Scientist: The target is RNA 2',3'-cyclic phosphodiesterase from Bacillaceae: MLNTHYFIALPIQPHLRKTLQEIQMKTHLGFFKHIVYPEDFHITVAFLGGADARQLSDLHEGLQRVAKVMQPFNLEVEGLHYFGSESRPRVLYADVIRTNQLEKLHQEVIQLCQFAGFSLKEREYSPHVTLAKKWYDPTKEIKPNWPTLKRESQEVSSVKLYRVAPDETPRYKGVATYEFAN

The starting minibinder is: METMEEYAEDVLRRLATGTFPPELKEAILEALRIEIEYPGAAEQNREMQAIAAEFPTEDDREDAREELLRALQ

Modelled complex:
Amino acid sequence: MLNTHYFIALPIQPHLRKTLQEIQMKTHLGFFKHIVYPEDFHITVAFLGGADARQLSDLHEGLQRVAKVMQPFNLEVEGLHYFGSESRPRVLYADVIRTNQLEKLHQEVIQLCQFAGFSLKEREYSPHVTLAKKWYDPTKEIKPNWPTLKRESQEVSSVKLYRVAPDETPRYKGVATYEFAN
Amino acid sequence: METMEEYAEDVLRRLATGTFPPELKEAILEALRIEIEYPGAAEQNREMQAIAAEFPTEDDREDAREELLRALQ
Repeated sequence: MLNTHYFIALPIQPHLRKTLQEIQMKTHLGFFKHIVYPEDFHITVAFLGGADARQLSDLHEGLQRVAKVMQPFNLEVEGLHYFGSESRPRVLYADVIRTNQLEKLHQEVIQLCQFAGFSLKEREYSPHVTLAKKWYDPTKEIKPNWPTLKRESQEVSSVKLYRVAPDETPRYKGVATYEFAN
Repeated sequence: METMEEYAEDVLRRLATGTFPPELKEAILEALRIEIEYPGAAEQNREMQAIAAEFPTEDDREDAREELLRALQ
């Protein structure tokens, strides 16, 4: 409760969720401490951390306005990648292809978060879907044999505000959904 | 300078006049209860996150967050 964290993200559609879960089943899942539950797959737009009541209210009102200037669009995932060493990766993720619509959403959300009093570090937006993280045993190594993730598309018609519930499965709870304009 | 009473009244007024999904309303009320009991809790939590923001990925930030949470106990 005292350390409740929030983030703004795009949910993964059921068909893509199934594809990514199948990819997980083909990898070295036993070597990762944290395997992302398929219902928790998401594309982070902004990570917020702690937020007080007024900030949550400001985010809610602002996300309603952001959604009104957005139209549904398609995005694509392609390829599996890792961060860390090839033999002991720290994070396994799927890349998301950047589009003008995704960049617009990101810029609108960042501006909103700054208005609401969040200090966000400037860095290039690198959208992705995390599949697994935290290599379990630093003394263990693998010979990489990553499955191929062919390009797959999904529609994005909303953005969500999430609360982190670290002791639950699924871990990420959508507390509000903001549907884009038609 | 805003008092805790003024802050709480503003939050409750927003909840009464706005349209909030039930889960978000519950989160806002809980965040209000926390700030009343522990003034500055959200800001302190964000200060710990600013340290974590030196890490380049969500996994790195989660690791830093776990270290910070442990330090708070």

All structures and binding effects here are computed predictions, not laboratory measurements.

True or false: swapping binder Glu58 to Pro and Arg61 to Gln would favor binding.

Colleague: True, as predicted. The pose shifts: Gln61 takes over from Glu58 against target Phe47, and Pro58 meets target Thr44. Arg61 sat near target Arg123, so a neutral side chain may relieve repulsion, though neither helix 4 swap can take sole credit. Both enter the baseline.

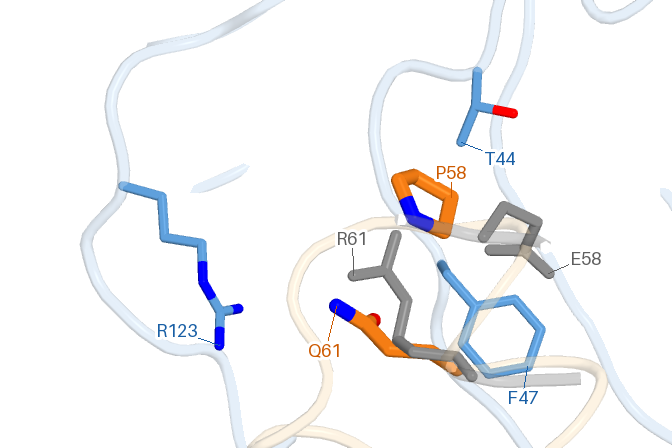
Glu58 to Pro and Arg61 to Gln near target Thr44, Phe47 and Arg123, with old side chains gray, new ones orange and target residues blue. In every panel, a dashed line is a polar contact in that particular model; the discussion ignores those that don't recur across predictions.

Scientist: Would you expect Glu66 to Arg to destabilise the complex?

Colleague: Yes, it is likely destabilised. Glu66, in helix 4, rests against target His5 and pairs with target Arg171. Arg66 holds no lasting contact and the pose shifts, plausibly because attraction becomes repulsion. Glu66 stays.

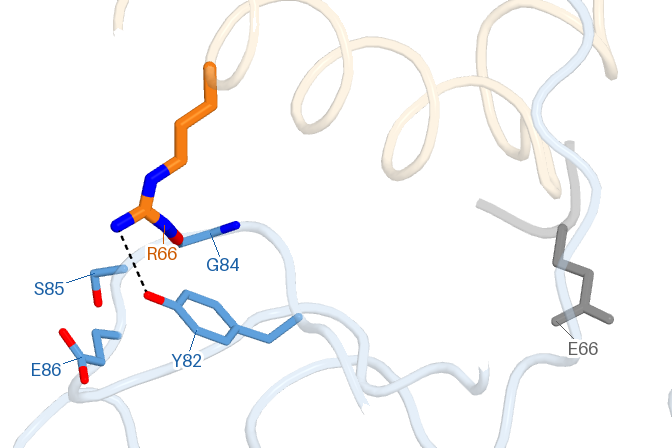
Glu66 to Arg, with the old binder overlaid on the new pose, near target Tyr82, Ser85 and Glu86.

Scientist: Would swapping the binder's Ala53 to Tyr improve it?

Colleague: Probably not; it looks worse. This helix 3 alanine touches target Ser119 and hydrogen-bonds through its backbone to target Arg123. Tyrosine keeps neither contact and the binder moves, suggesting the ring is too bulky. Alanine stays.

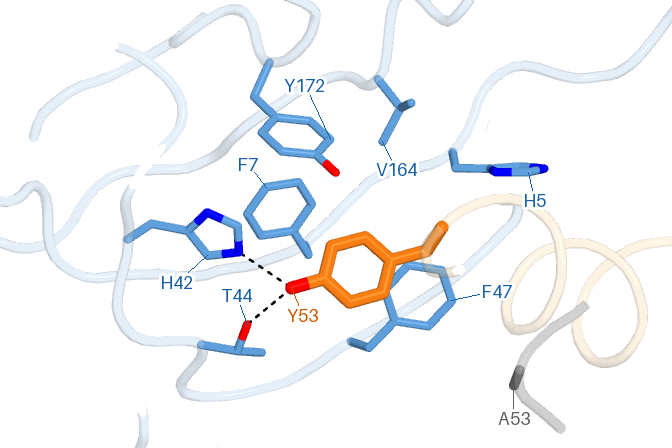
Binder Ala53 to Tyr, with the old binder overlaid on the new pose, near target His5, Phe47 and Tyr172.

Scientist: Tell me whether Gln49 to Asn leaves binding better or worse than the baseline.

Colleague: Better, by prediction. Gln49, in helix 3, hydrogen-bonds to the target's Leu48 backbone and leans on its Leu48 and Phe118. Asn49 bonds to the backbone of both target Leu48 and Gly50 while lying against Gly49. The shorter amide seems to fit this stretch more closely, and it joins the baseline.

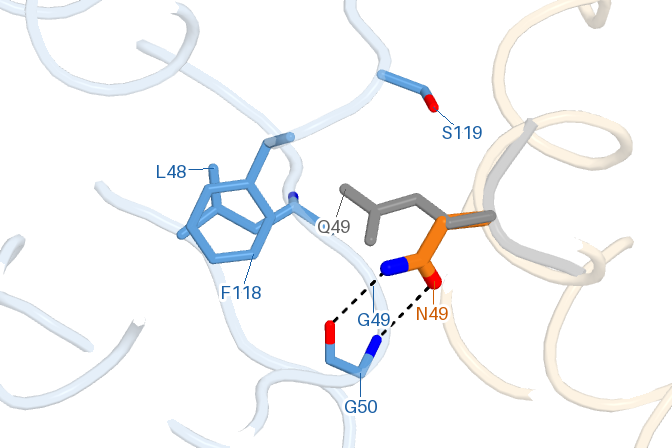
Gln49 to Asn beside target Leu48, Gly49, Gly50 and Phe118.

Scientist: True or false: Ile34 to Phe would favor binding.

Colleague: False; predicted binding is about unchanged. Ile34, in helix 2, touches target Met1 and Leu2, while the larger ring reaches only Met1. Ile34 stays.

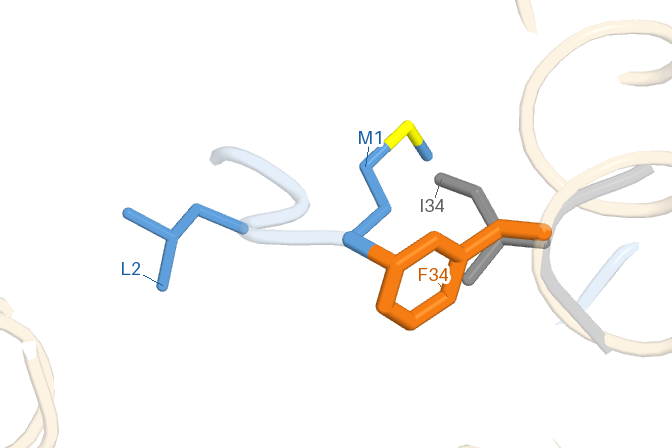
Ile34 to Phe beside target Met1 and Leu2.

Scientist: Would you expect Glu35 to Pro to destabilise the complex?

Colleague: Yes, that is the prediction. Despite their like charges, Glu35 lies against target Asp52, and it hydrogen-bonds to the target's Ala53 backbone. Proline loses both contacts and, lacking a backbone amide hydrogen, may also disturb helix 2. Glu35 stays.

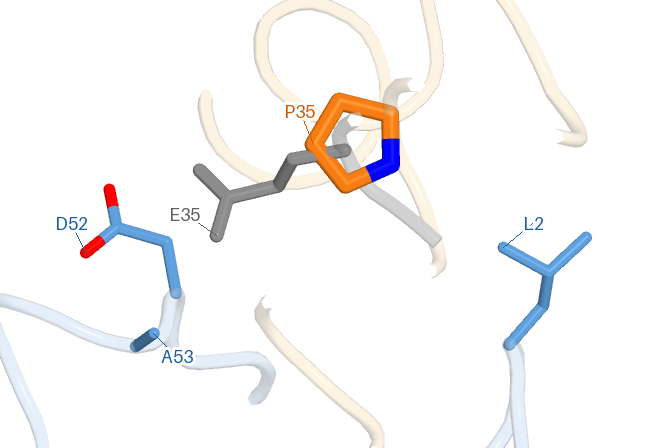
Glu35 to Pro near target Asp52 and Ala53.

Scientist: Would Asp59 to Gln with Leu72 to Ser make the binder better?

Colleague: Probably not; it looks far worse. Gln59 still touches target Val91 and Lys133 but loses aspartate's hydrogen bonds to target His128 and Thr130. At the other end of helix 4, Ser72 gives up leucine's contact with target Met1. Either loss could matter, and neither swap is kept.

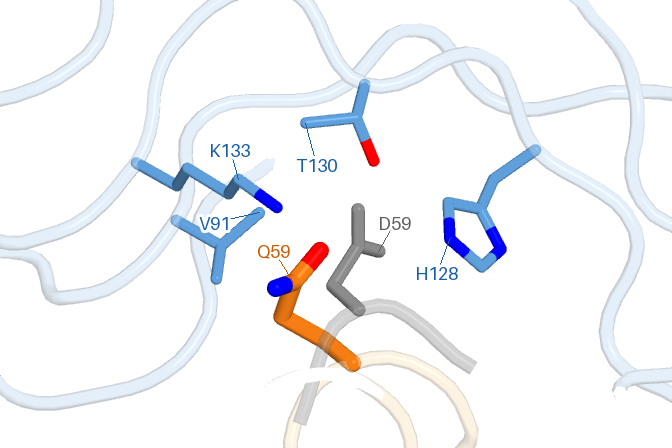
Asp59 to Gln among target Val91, His128, Thr130 and Lys133.

Scientist: Does Ile28 to Phe with Pro56 to Gln leave binding better or worse?

Colleague: Worse, as modelled. In helix 2, Phe28 still meets target Ala53 but trades the target's hydrophobic Leu56 for polar Ser57. Loop position 56 only grazes the target either way, though proline may stiffen the loop. Their effects cannot be separated, and the baseline stands.

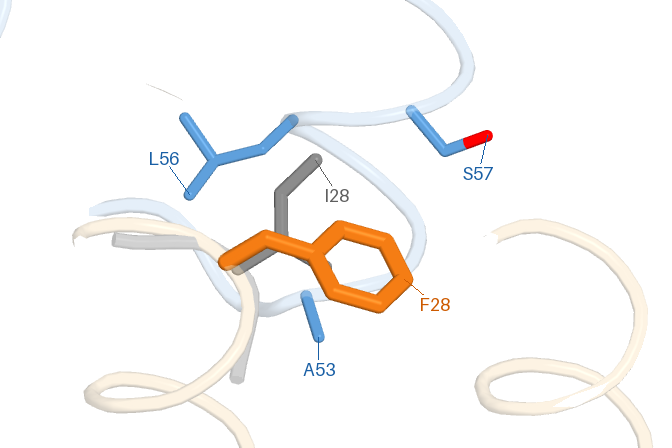
Ile28 to Phe beside target Ala53, Leu56 and Ser57.

Scientist: True or false: Val11 to Ile with Phe20 to Tyr would favor binding.

Colleague: False; computed binding is about equal. In helix 1, Ile11 adds target Arg54 to valine's contact with target Ala53. Loop residue Tyr20 stays against target His60 and gains hydrogen bonds to target Ser57 and Glu61. Binder Tyr7 and Arg14 lose polar contacts, perhaps offsetting this. Neither swap is kept.

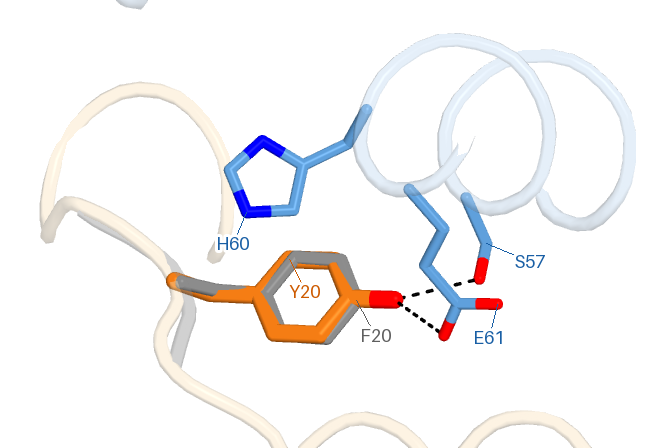
Phe20 to Tyr beside target Ser57, His60 and Glu61.

Scientist: Would you expect Asn45 to Glu with Arg65 to Tyr to destabilise the complex?

Colleague: No, stability likely stays the same. Glu45, in helix 3, loses asparagine's hydrogen bond to the target's Gly50 backbone. Tyr65, in helix 4, gains one there but drops arginine's bonds to target Leu2 and His5. The baseline stands.

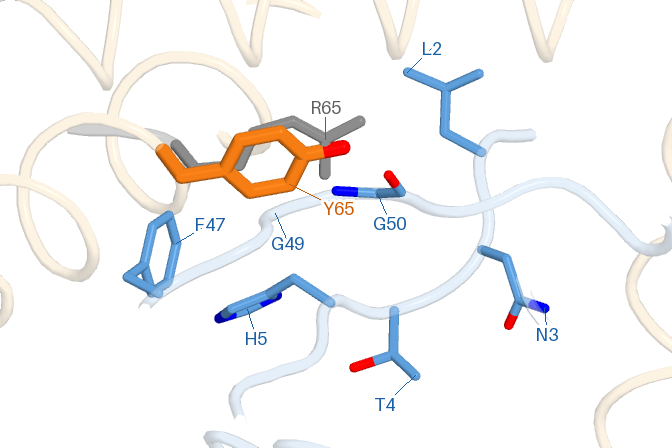
Arg65 to Tyr near target Leu2, His5, Phe47 and Gly50.

Scientist: Would Asn45 to Leu make the binder better?

Colleague: Probably not; it looks unchanged. Leucine still meets target Leu2 and Gly50 and adds target Ala51, so nonpolar contact may compensate for the lost hydrogen bond. Asn45 stays.

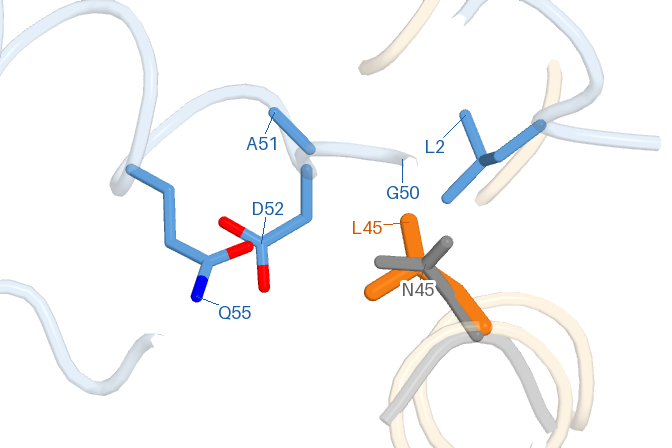
Asn45 to Leu beside target Leu2, Gly50 and Ala51.

Scientist: Tell me whether Phe20 to Ser leaves binding better or worse.

Colleague: Neither; predicted binding is about equal. Serine only brushes target His60, where the ring rested, and binder Thr19 and Pro21 also lose contact there. The contacts don't explain why this is tolerated. Phe20 stays.

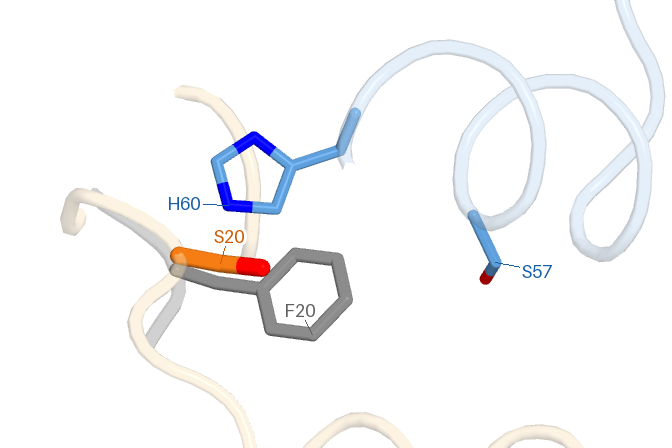
Phe20 to Ser near target Ser57 and His60.

Scientist: True or false: Leu32 to Pro with Pro56 to Val would favor binding.

Colleague: False; this design is predicted to bind far worse. Before and after, position 32 only skims target Ala53, and position 56 target Arg123, so their contacts explain little. Proline may distort helix 2, and valine may loosen the loop. Neither is kept.

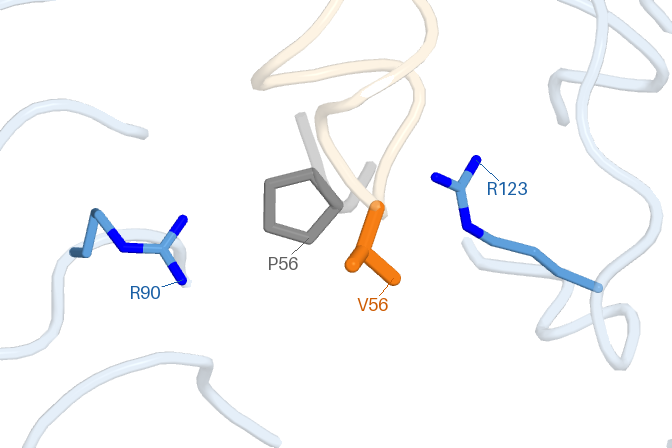
Pro56 to Val near target Arg90 and Arg123.

Scientist: Would you expect Glu66 to Thr to destabilise the complex?

Colleague: No, stability likely holds. Threonine loses the salt bridge to target Arg171 but hydrogen-bonds to target His5 and touches target Pro166. The bridge therefore seems replaceable, and arginine's trouble here may be its charge or size. Glu66 stays.

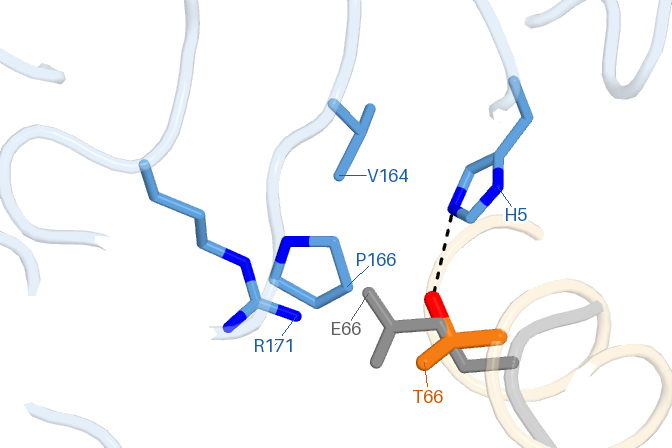
Glu66 to Thr near target His5, Pro166 and Arg171.

Scientist: Would Ala42 to Ile with Leu69 to Phe make the binder better?

Colleague: Probably not; the design looks unchanged. In helix 3, Ile42 settles against target Asp52, which alanine hardly reaches. In helix 4, Phe69 keeps target Met1 and Asn3 but exchanges target His5 for Leu2. The added bulk brings no evident benefit, so the baseline stands.

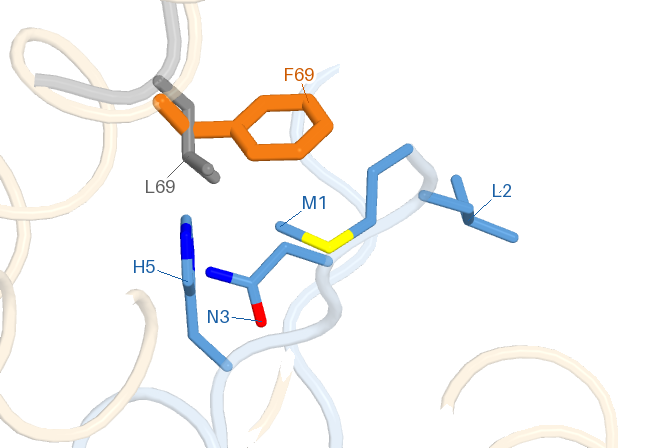
Leu69 to Phe beside target Met1, Leu2, Asn3 and His5.

Scientist: Does Arg65 to Tyr alone leave binding better or worse?

Colleague: Neither; modelled binding is about equal. Arginine's hydrogen bonds to the target's His5 and Leu2 backbone give way to one with its Gly50 backbone, and the ring also reaches target Phe47. It seems an even trade. Arg65 stays.

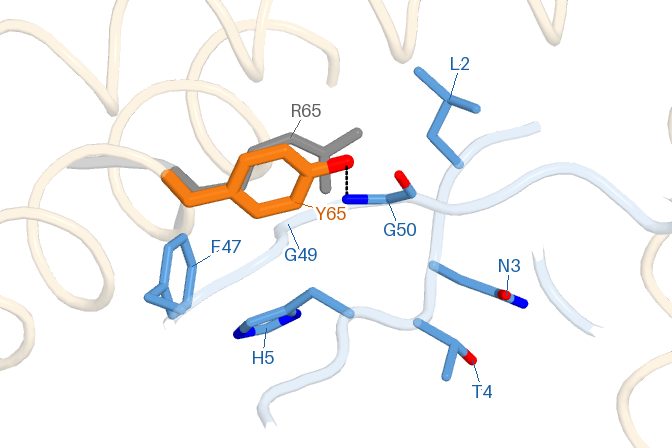
Arg65 to Tyr beside target His5, Phe47, Gly49 and Gly50.

Scientist: True or false: Asp10 to Asn with Asp59 to Glu would favor binding.

Colleague: False; binding is expected to stay similar. In helix 1, Asn10 loses the salt bridge to target Arg54. Glu59 preserves the hydrogen bonds to target His128 and Thr130 that glutamine loses, suggesting the carboxylate matters more than its reach. Neither swap is kept.

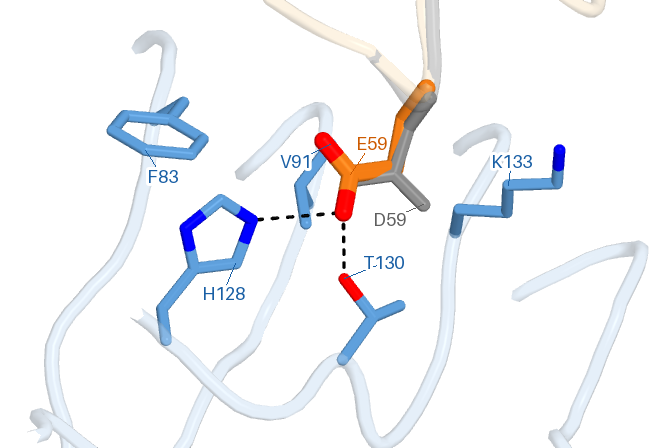
Asp59 to Glu among target Val91, His128, Thr130 and Lys133.

Scientist: Which design is best overall?

Colleague: The one carrying Gln49 to Asn, Glu58 to Pro and Arg61 to Gln, predicted to bind far better than the start: METMEEYAEDVLRRLATGTFPPELKEAILEALRIEIEYPGAAEQNREMNAIAAEFPTPDDQEDAREELLRALQ

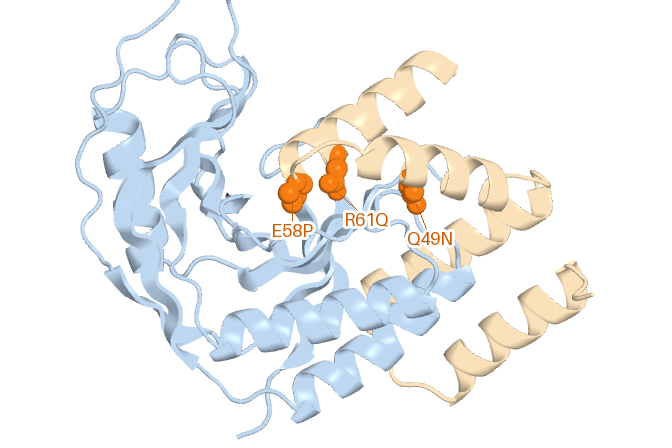
The final complex, with the target pale blue, the binder pale orange and side chains that differ from the start as orange spheres.

Scientist: What does this target want from a binder?

Colleague: The predictions favor a short amide at binder position 49 for the target's Leu48 to Gly50 backbone, and Pro58 together with neutral Gln61 against target Thr44 and Phe47. They also favor a small residue at binder position 53, Glu35 by the target's Ala53 backbone, and glutamate or threonine at binder position 66.

Paired swaps suggest, less firmly, keeping an acid at 59 for target His128 and Thr130, aliphatic side chains at 28 and 72 for target Leu56 and Met1, and proline in the loop at 56. Binder Asp60, Glu62 and Asp63 form modelled salt bridges with the target's basic residues, though no swap tests them. Binder positions 20, 34, 45 and 65 look tolerant.

The predictions disfavor arginine at 66, a bulky ring at 53 and proline within helix 2, and they give little reward for added contact alone.